# Sequence edits in a nanobody designed against HicA toxin

The target was the HicA toxin of a Bradyrhizobium toxin-antitoxin system.

Target sequence: MHKQKKPAAELEEIVKQRIGAGDFKVTVHRNPETGWHATIYGRQPAEVHRCQIMAETVVAELCQHYDLAD

Starting nanobody, numbered sequentially along the chain: QVQLVESGGGLVQAGGSLRLSCAASGRTDDINIMGWFRQAQGKEREFVATIYAIDDSTYYTNSVKGRFTISRDDATNTVYLQMNSLKPEDTAIYYCAATDWYTIYLPDRPSLYDYWGQGTQVTVSS

Computed backbone of the complex, before any changes:
């Protein structure tokens, strides 16, 4: 089934909104296993660990519908 | 407001060694990650190695694993890059970088680093 391609900035915004409020960035990059994944950057290590777990769940769902555009 | 000063660069024969130093000063308490990048003439700045302040975890780009070692001295806020078995391909300007951002995954993109040194030239002759 053909997946819709989205630019990195759009995927980053979707992931950030699904995680919710917080002082963190999302960056998206190509991943050989799943096509793309998201990395969380923040200033508080404990918050980053929690947000990264949430991001992995969100990305697993999004990868079923979206690919990272070239 | 963080200042980084590199030292230790120079000219060395292939197979030789150099040790780079990066002294951090200013408001260093919030720095989570320090590392080294390099830029060869005509190429983009590329990731070399990082060290995390919280637990001294280290990461390396593949082409330097086993040859380069990054280390940190807590007391002096100084980071070192021990470079062994140098090859002509290692010739570049080496930059120290630091950020108060934290991530679980490898922070290999230059855009994630807020503070940069002026660079030190490493030239490896064949």
């Amino acid at each position: 089934m053909h997946k819709q391609k989205k630019p990195a900035a759009e995927l980053e915004e979707i992931v950030k909104q699904r995680i919710g409020a917080g002082d963190f960035k999302v960056t998206v990059h190509r991943n050989p296993e799943t096509g793309w994944h998201a990395t969380i950057y923040g200033r508080q290590p404990a918050e980053v660990h929690r947000c990264q777990i949430m991001a992995e769940t969100v990305v697993a769902e999004l990868c079923q519908h979206y690919d990272l555009a070239d | 407001q963080v200042q980084l000063v590199e030292s230790g660069g120079g000219l060395v024969q292939a197979g030789g060694s150099l040790r780079l130093s990066c002294a951090a000063s200013g408001r260093t308490d919030d720095i989570n990650i320090m590392g080294w990048f390099r830029q060869a003439q005509g190429k983009e700045r590329e990731f070399v190695a990082t060290i995390y302040a919280i637990d001294d975890s280290t990461y390396y780009t593949n082409s330097v694993k086993g040859r380069f070692t990054i280390s940190r001295d807590d007391a002096t806020n100084t980071v070192y890059l021990q470079m062994n078995s140098l090859k002509p391909e290692d010739t570049a300007i080496y930059y120290c970088a630091a950020t108060d951002w934290y991530t679980i995954y490898l922070p290999d993109r230059p855009s994630l680093y807020d503070y940069w040194g002026q660079g030190t030239q490493v030239t490896v002759s064949s």

All structures and binding effects described here came from prediction, not measurement.

1. The first mutant changed binder tyrosine 102 to serine, isoleucine 104 to leucine, tyrosine 105 to leucine and leucine 112 to glutamine, all in CDR3. The predicted effect was to weaken binding greatly relative to the starting design, which remained the baseline. Originally, binder Tyr102 lay against target Pro45, Val48 and His49, Ile104 against target His49 and Gln52, Tyr105 against target Thr39 and Gln52, and Leu112 against target Tyr41. The mutant could not be placed reliably, and no single edit could be blamed.

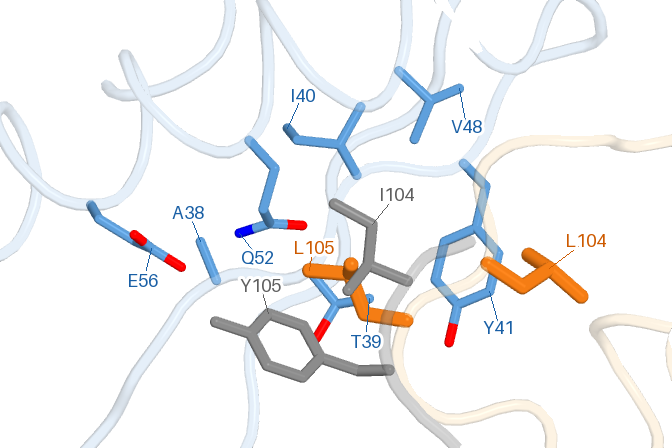
Binder tyrosine 105 to leucine and isoleucine 104 to leucine, overlaid on the earlier pose near target Thr39, Gln52 and Glu56, with old side chains gray, new ones orange and target residues blue. These views use one predicted model apiece and draw its polar contacts as dashes; the text goes by what most predictions agree on, which may be fewer bonds.

2. Carrying tryptophan 101 to tyrosine in CDR3, the binder was predicted to attach less firmly, and the edit was dropped. The tryptophan had rested against target Lys25, Tyr41, Gly42 and Arg43, whereas the mutant's position was uncertain. A single ring may have covered this patch less well than the broad indole.

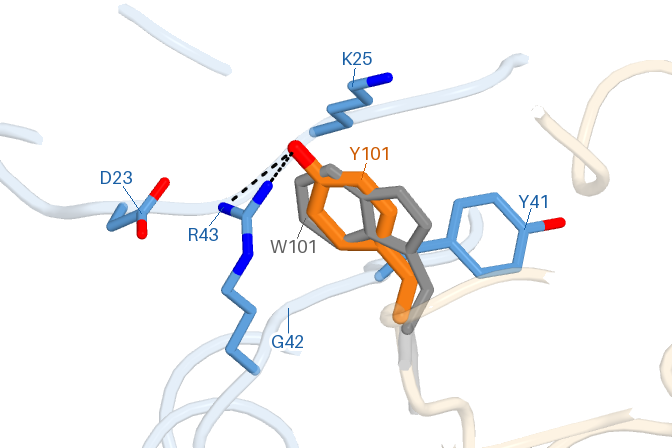
Binder tryptophan 101 to tyrosine, with target Lys25, Tyr41, Gly42 and Arg43.

3. The mutant combining tyrosine 105 to arginine and arginine 109 to phenylalanine in CDR3 was expected to bind about as well as the baseline, which was retained. Binder Arg105 preserved the packing against target Thr39 and Gln52 and replaced a hydrogen bond to target Glu56 with a salt bridge. Binder Phe109 lay across target Thr27, His29, Thr39 and Tyr41, where arginine had only grazed Thr27. Binder Ile54, however, lost contact with target Pro45, and the rearrangement brought no evident net gain.

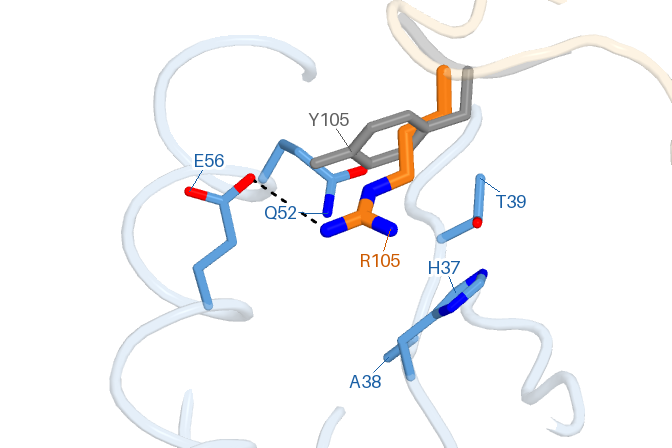
Binder tyrosine 105 to arginine, with target Thr39, Gln52 and Glu56.

4. Isoleucine 54 to valine in CDR2, together with aspartate 114 to glutamine in CDR3, strengthened predicted binding, and this mutant became the baseline. The shorter Val54 gave up the isoleucine's contact with target Pro45, and binder position 114 had no persistent target contact before or after. The contacts therefore did not explain the gain.

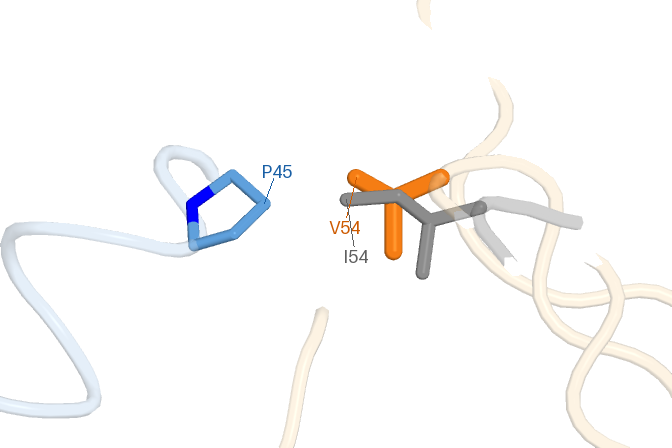
Binder isoleucine 54 to valine, with target Pro45.

5. Asparagine 32 to glycine in CDR1 had the computed effect of weakening binding greatly and was not kept. In the baseline, binder Asn32 hydrogen-bonded to the backbone of target Arg43; with glycine, no dependable binding arrangement emerged. Glycine removes the side-chain amide and adds backbone flexibility, and either could have contributed.

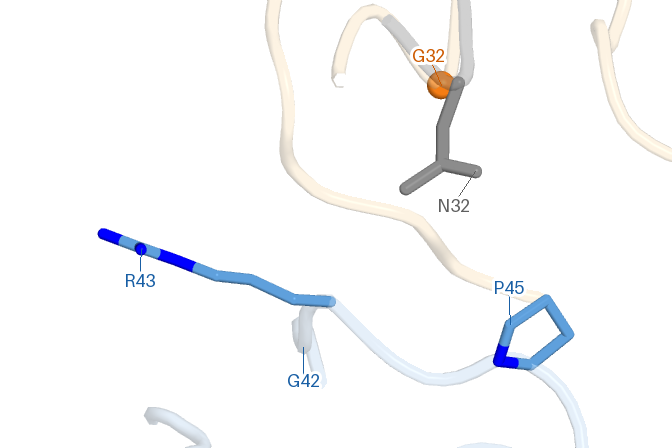
Binder asparagine 32 to glycine, with target Gly42, Arg43 and Pro45.

6. With asparagine 32 to serine in CDR1 and aspartate 100 to glycine in CDR3, the binder was modelled as attaching less firmly, so the baseline stood. Binder Ser32 did not reproduce the hydrogen bond to the target Arg43 backbone. Binder Asp100 had packed against that same arginine and formed a salt bridge with it, while Gly100 merely brushed target Gly42 and Arg43. A looser hold on the arginine was a plausible cause, although the edits were not separated.

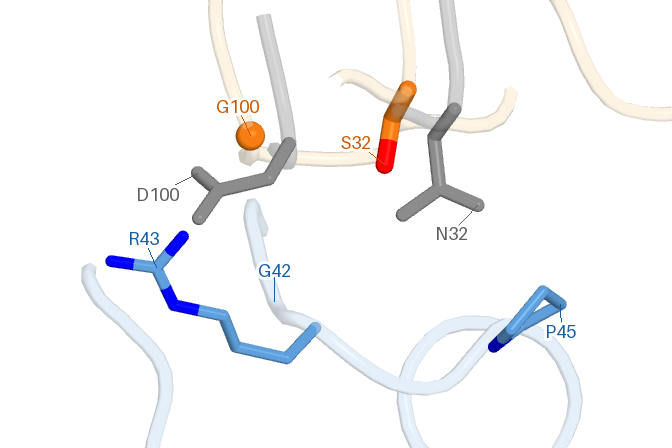
Binder aspartate 100 to glycine and asparagine 32 to serine, with target Gly42, Arg43 and Pro45.

7. The mutant with asparagine 32 to isoleucine in CDR1 and arginine 109 to threonine in CDR3 was expected to bind far less tightly than the baseline and was discarded. Binder Thr109 packed against and hydrogen-bonded to target His29, which the arginine had scarcely reached. Binder Ile32, whose side chain cannot form hydrogen bonds, lost the link to target Arg43. That link had also been lost with serine, suggesting that the asparagine amide suited this spot.

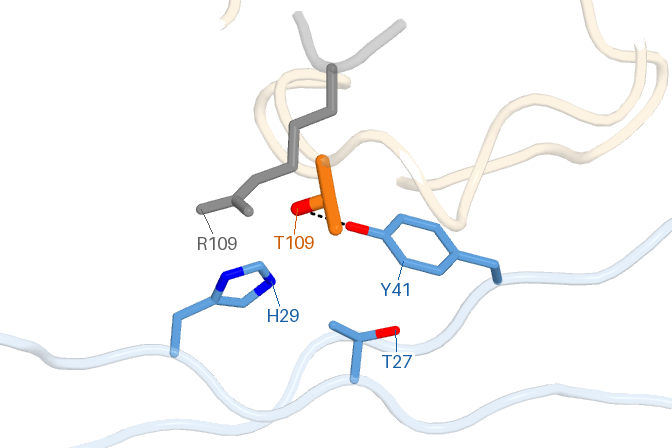
Binder arginine 109 to threonine, with target Thr27, His29 and Tyr41.

8. Asparagine 32 to glutamine in CDR1 was combined with tryptophan 101 to glutamine, threonine 103 to tryptophan and isoleucine 104 to histidine in CDR3. Predicted binding was much weaker, and none of the edits was retained. Besides altering binder Asn32, Trp101 and Ile104, the mutant replaced Thr103, which had hydrogen-bonded to the target Ile40 backbone and lain against target Tyr41. A bulky indole might have crowded that strand, but the complex was too uncertain to show new contacts or apportion the loss.

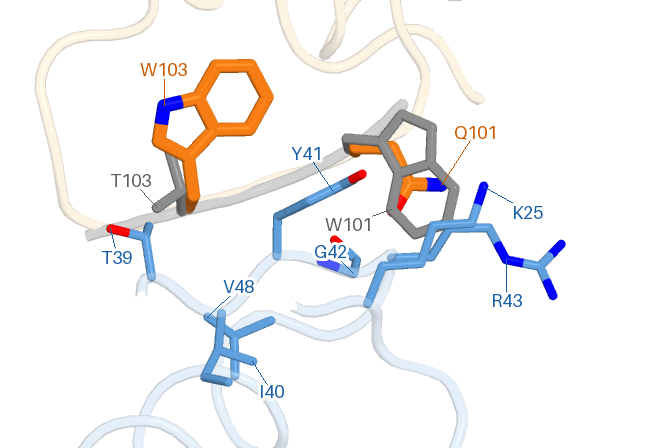
Binder tryptophan 101 to glutamine and threonine 103 to tryptophan, with target Lys25, Ile40, Tyr41, Gly42 and Arg43.

9. The computed effect of tyrosine 105 to histidine in CDR3 was to leave binding about as it was, and the baseline kept tyrosine. Tyrosine had lain against target Thr39 and Gln52 and hydrogen-bonded to target Glu56. The shorter histidine engaged only Thr39, through packing and a new hydrogen bond. Together with the earlier arginine mutant, this suggested that the position accepted different polar side chains and that the Glu56 bond was replaceable.

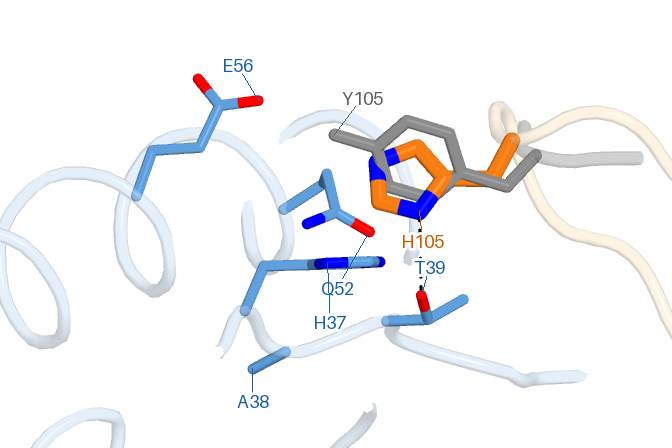
Binder tyrosine 105 to histidine, with target Thr39, Gln52 and Glu56.

10. Carrying proline 110 to glutamate in CDR3, the binder was predicted to attach more firmly, and the mutant became the baseline. Neither residue made lasting contact with the target, but binder Leu106 now rested against target His29. Removing proline's backbone constraint may have let the loop settle differently, although an effect of the added charge could not be excluded.

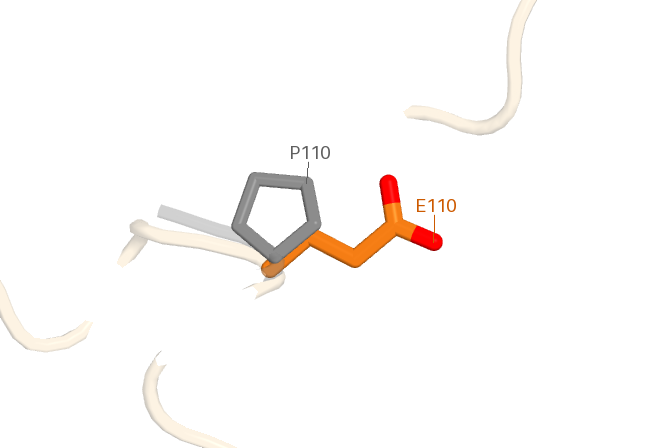
Binder proline 110 to glutamate, with no target residue close enough to be drawn.

11. The tyrosine 102 to lysine mutant, altered in CDR3, was expected to bind far less tightly than the baseline and was set aside. Binder Tyr102 had formed a main-chain hydrogen bond with target Gly42, packed against target Pro45, Val48 and His49, and hydrogen-bonded to His49. The mutant had no well-defined placement. A flexible, charged chain was probably a poor substitute for a flat ring on this largely nonpolar helix surface.

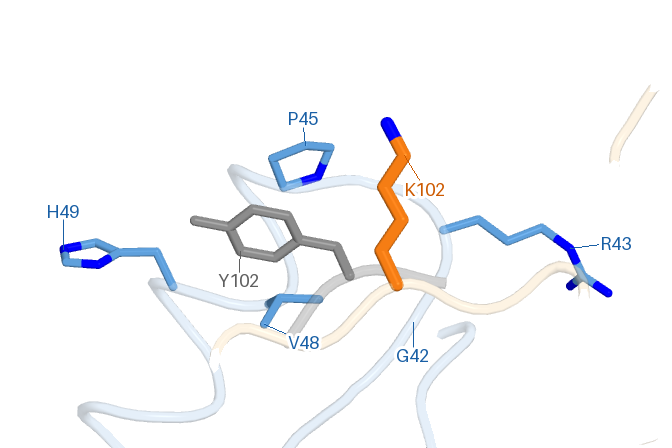
Binder tyrosine 102 to lysine, with target Gly42, Pro45, Val48 and His49.

12. Aspartate 100 to glutamate, tyrosine 102 to phenylalanine, threonine 103 to histidine and tyrosine 105 to glutamine, all in CDR3, greatly weakened predicted binding and were not adopted. Binder Glu100 preserved the salt bridge with target Arg43. Binder Phe102, lacking a hydroxyl, retained target Gly42, Pro45 and Val48 but lost His49. Binder His103 stayed against target Tyr41 without the hydrogen bond to Ile40. Binder Gln105 lost target Gln52 and Glu56 and only skimmed Thr39, while binder Leu106 left target His29. The lost hydrogen bonds may have mattered collectively.

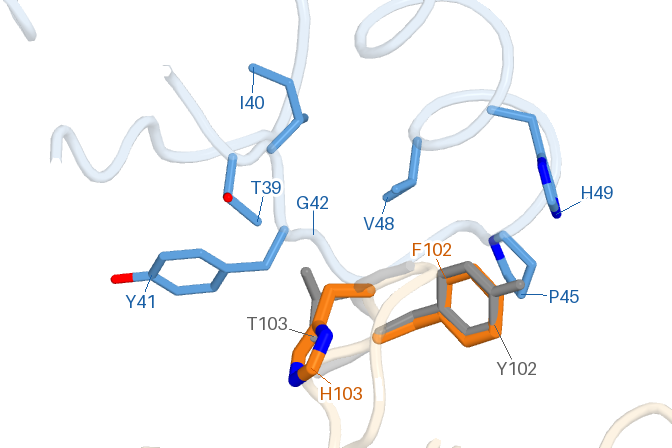
Binder tyrosine 102 to phenylalanine and threonine 103 to histidine, with target Ile40, Tyr41, Pro45, Val48 and His49.

13. Pairing tyrosine 102 to lysine with leucine 112 to phenylalanine in CDR3 had the predicted effect of weakening binding greatly, so the baseline was unchanged. Binder Leu112 had contacted target Tyr41, but whether a ring could do so was unresolved because the mutant could not be positioned with confidence. Lys102 alone had given a similar outcome, so Phe112 evidently did not compensate for it.

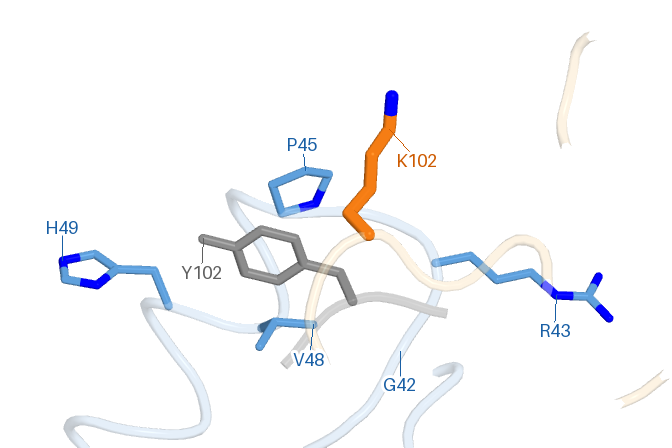
Binder tyrosine 102 to lysine, with target Gly42, Pro45, Val48 and His49.

14. With tryptophan 101 to phenylalanine and leucine 106 to glycine in CDR3, the binder was computed to attach less firmly, and both edits were dropped. Binder Phe101 met the same target residues as tryptophan, while Gly106 lost the leucine's contact with target His29. Binder Asp100 gained packing against target Arg43, and binder Arg109 a hydrogen bond to target His29. The smaller ring, consistent with the earlier tyrosine result, or the missing leucine could have outweighed these gains.

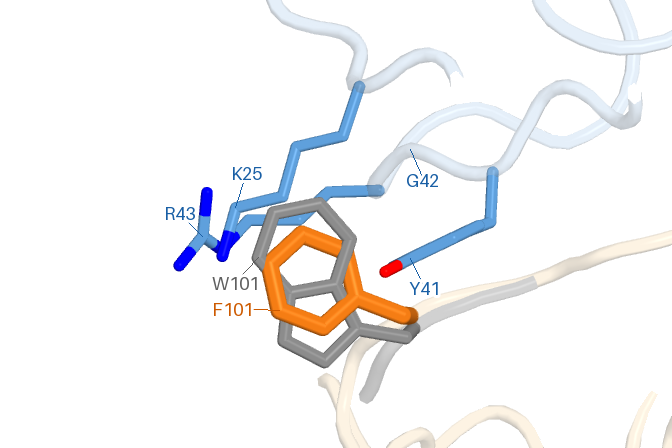
Binder tryptophan 101 to phenylalanine, with target Lys25, Tyr41, Gly42 and Arg43.

15. The mutant with only tyrosine 102 to serine in CDR3 was expected to bind far less tightly than the baseline and was not carried forward. Binder Ser102 kept the main-chain hydrogen bond with target Gly42 but lost all side-chain contact with target Pro45, Val48 and His49. Backbone pairing was thus apparently insufficient without a ring to cover the helix and carry the hydroxyl to His49.

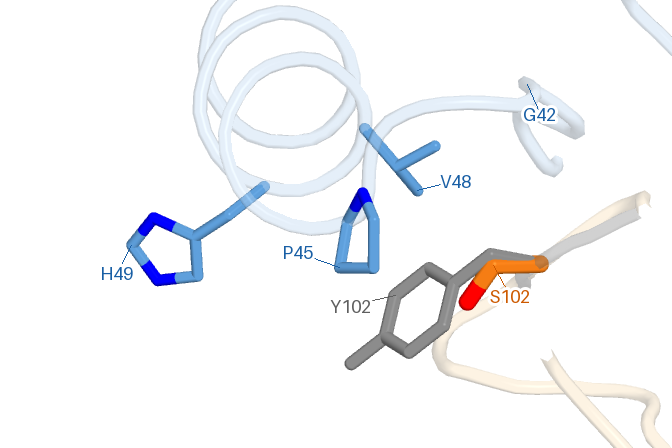
Binder tyrosine 102 to serine, with target Gly42, Pro45, Val48 and His49.

16. Threonine 103 to lysine and isoleucine 104 to valine in CDR3 greatly weakened modelled binding, and the baseline was retained. Binder Val104 still met target His49 and Gln52. Binder Lys103 lay along target Thr39 and Tyr41 but lacked the hydrogen bond to the Ile40 backbone, and binder Leu106 lost target His29. As with histidine at position 103, the missing backbone bond was a likely contributor, though it was never tested in isolation.

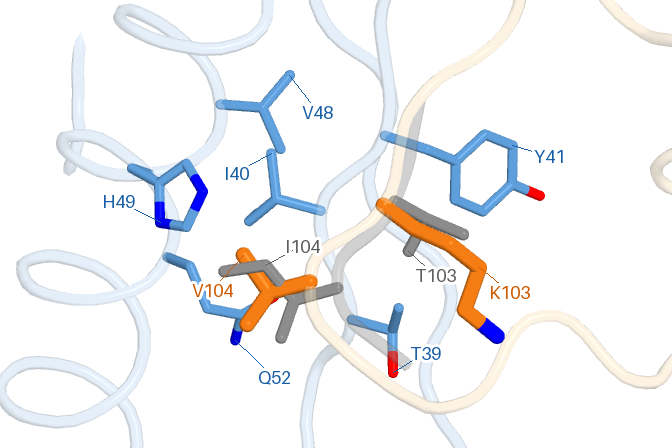
Binder threonine 103 to lysine and isoleucine 104 to valine, with target Thr39, Ile40, Tyr41, His49 and Gln52.

17. Aspartate 29 to serine in CDR1 was combined with aspartate 100 to glutamate, proline 107 to arginine and aspartate 108 to tyrosine in CDR3. The predicted effect was to strengthen binding, and all were carried forward. Binder Glu100 maintained the salt bridge with target Arg43 using a longer side chain. Binder positions 29, 107 and 108 had no sustained target contact in either form. These contacts did not account for the gain, and no individual edit could be credited.

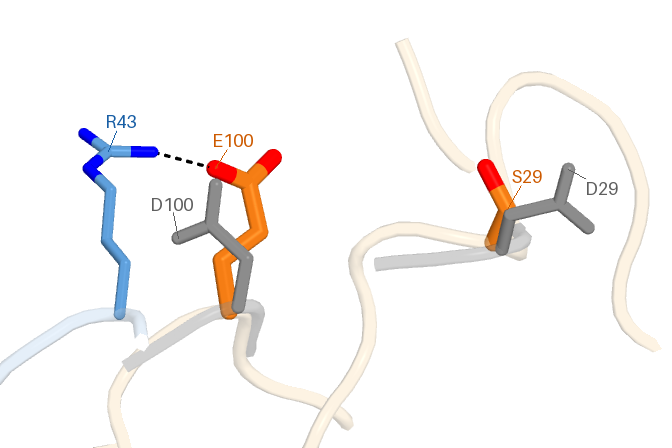
Binder aspartate 100 to glutamate and aspartate 29 to serine, with target Arg43.

Mutant 17 was the best design overall, with a confidently modelled interface and predicted binding far stronger than that of the starting nanobody. It carried Ser29, Val54, Glu100, Arg107, Tyr108, Glu110 and Gln114.

Final sequence: QVQLVESGGGLVQAGGSLRLSCAASGRTSDINIMGWFRQAQGKEREFVATIYAVDDSTYYTNSVKGRFTISRDDATNTVYLQMNSLKPEDTAIYYCAATEWYTIYLRYRESLYQYWGQGTQVTVSS

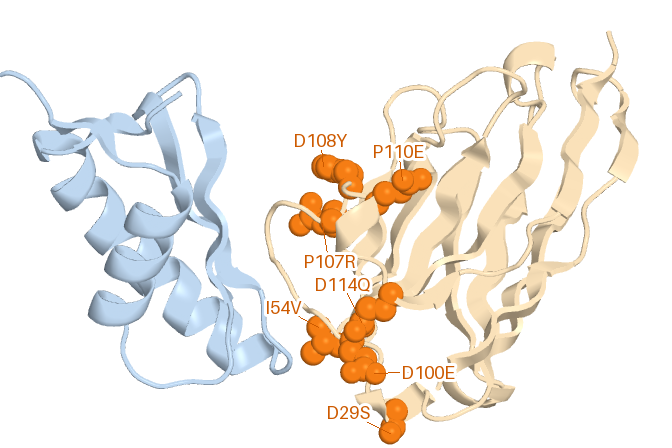
The whole final complex, with the target pale blue, the binder pale orange and side chains that differ from the start shown as orange spheres.

Against this target, the predictions favored a CDR3 lying along the Thr39 to Arg43 segment and the neighboring helix. The clearest preferences were for binder Tyr102, with its ring against target Pro45, Val48 and His49 and its hydroxyl available to His49, and for the broad indole of binder Trp101 over target Lys25 and Tyr41 to Arg43. Target Arg43 was best served by binder Asn32 at its backbone and, apparently, an acidic residue at binder position 100. The small hydroxyl-bearing binder Thr103 suited the target Ile40 backbone, and the aliphatic binder Ile104 lay against target His49 and Gln52, although both were changed only in combinations. Binder position 105 tolerated tyrosine, histidine and, alongside another edit, arginine. Binder Leu106 ended against target Thr39.

The predictions argued against small or charged residues at binder position 102, smaller rings at 101, bulky residues at 103 and replacement of Asn32. Additional contacts from binder position 109 never coincided with a net gain. They favored preserving the central contacts while varying loop residues outside them, including the CDR3 prolines, where most of the retained edits lay.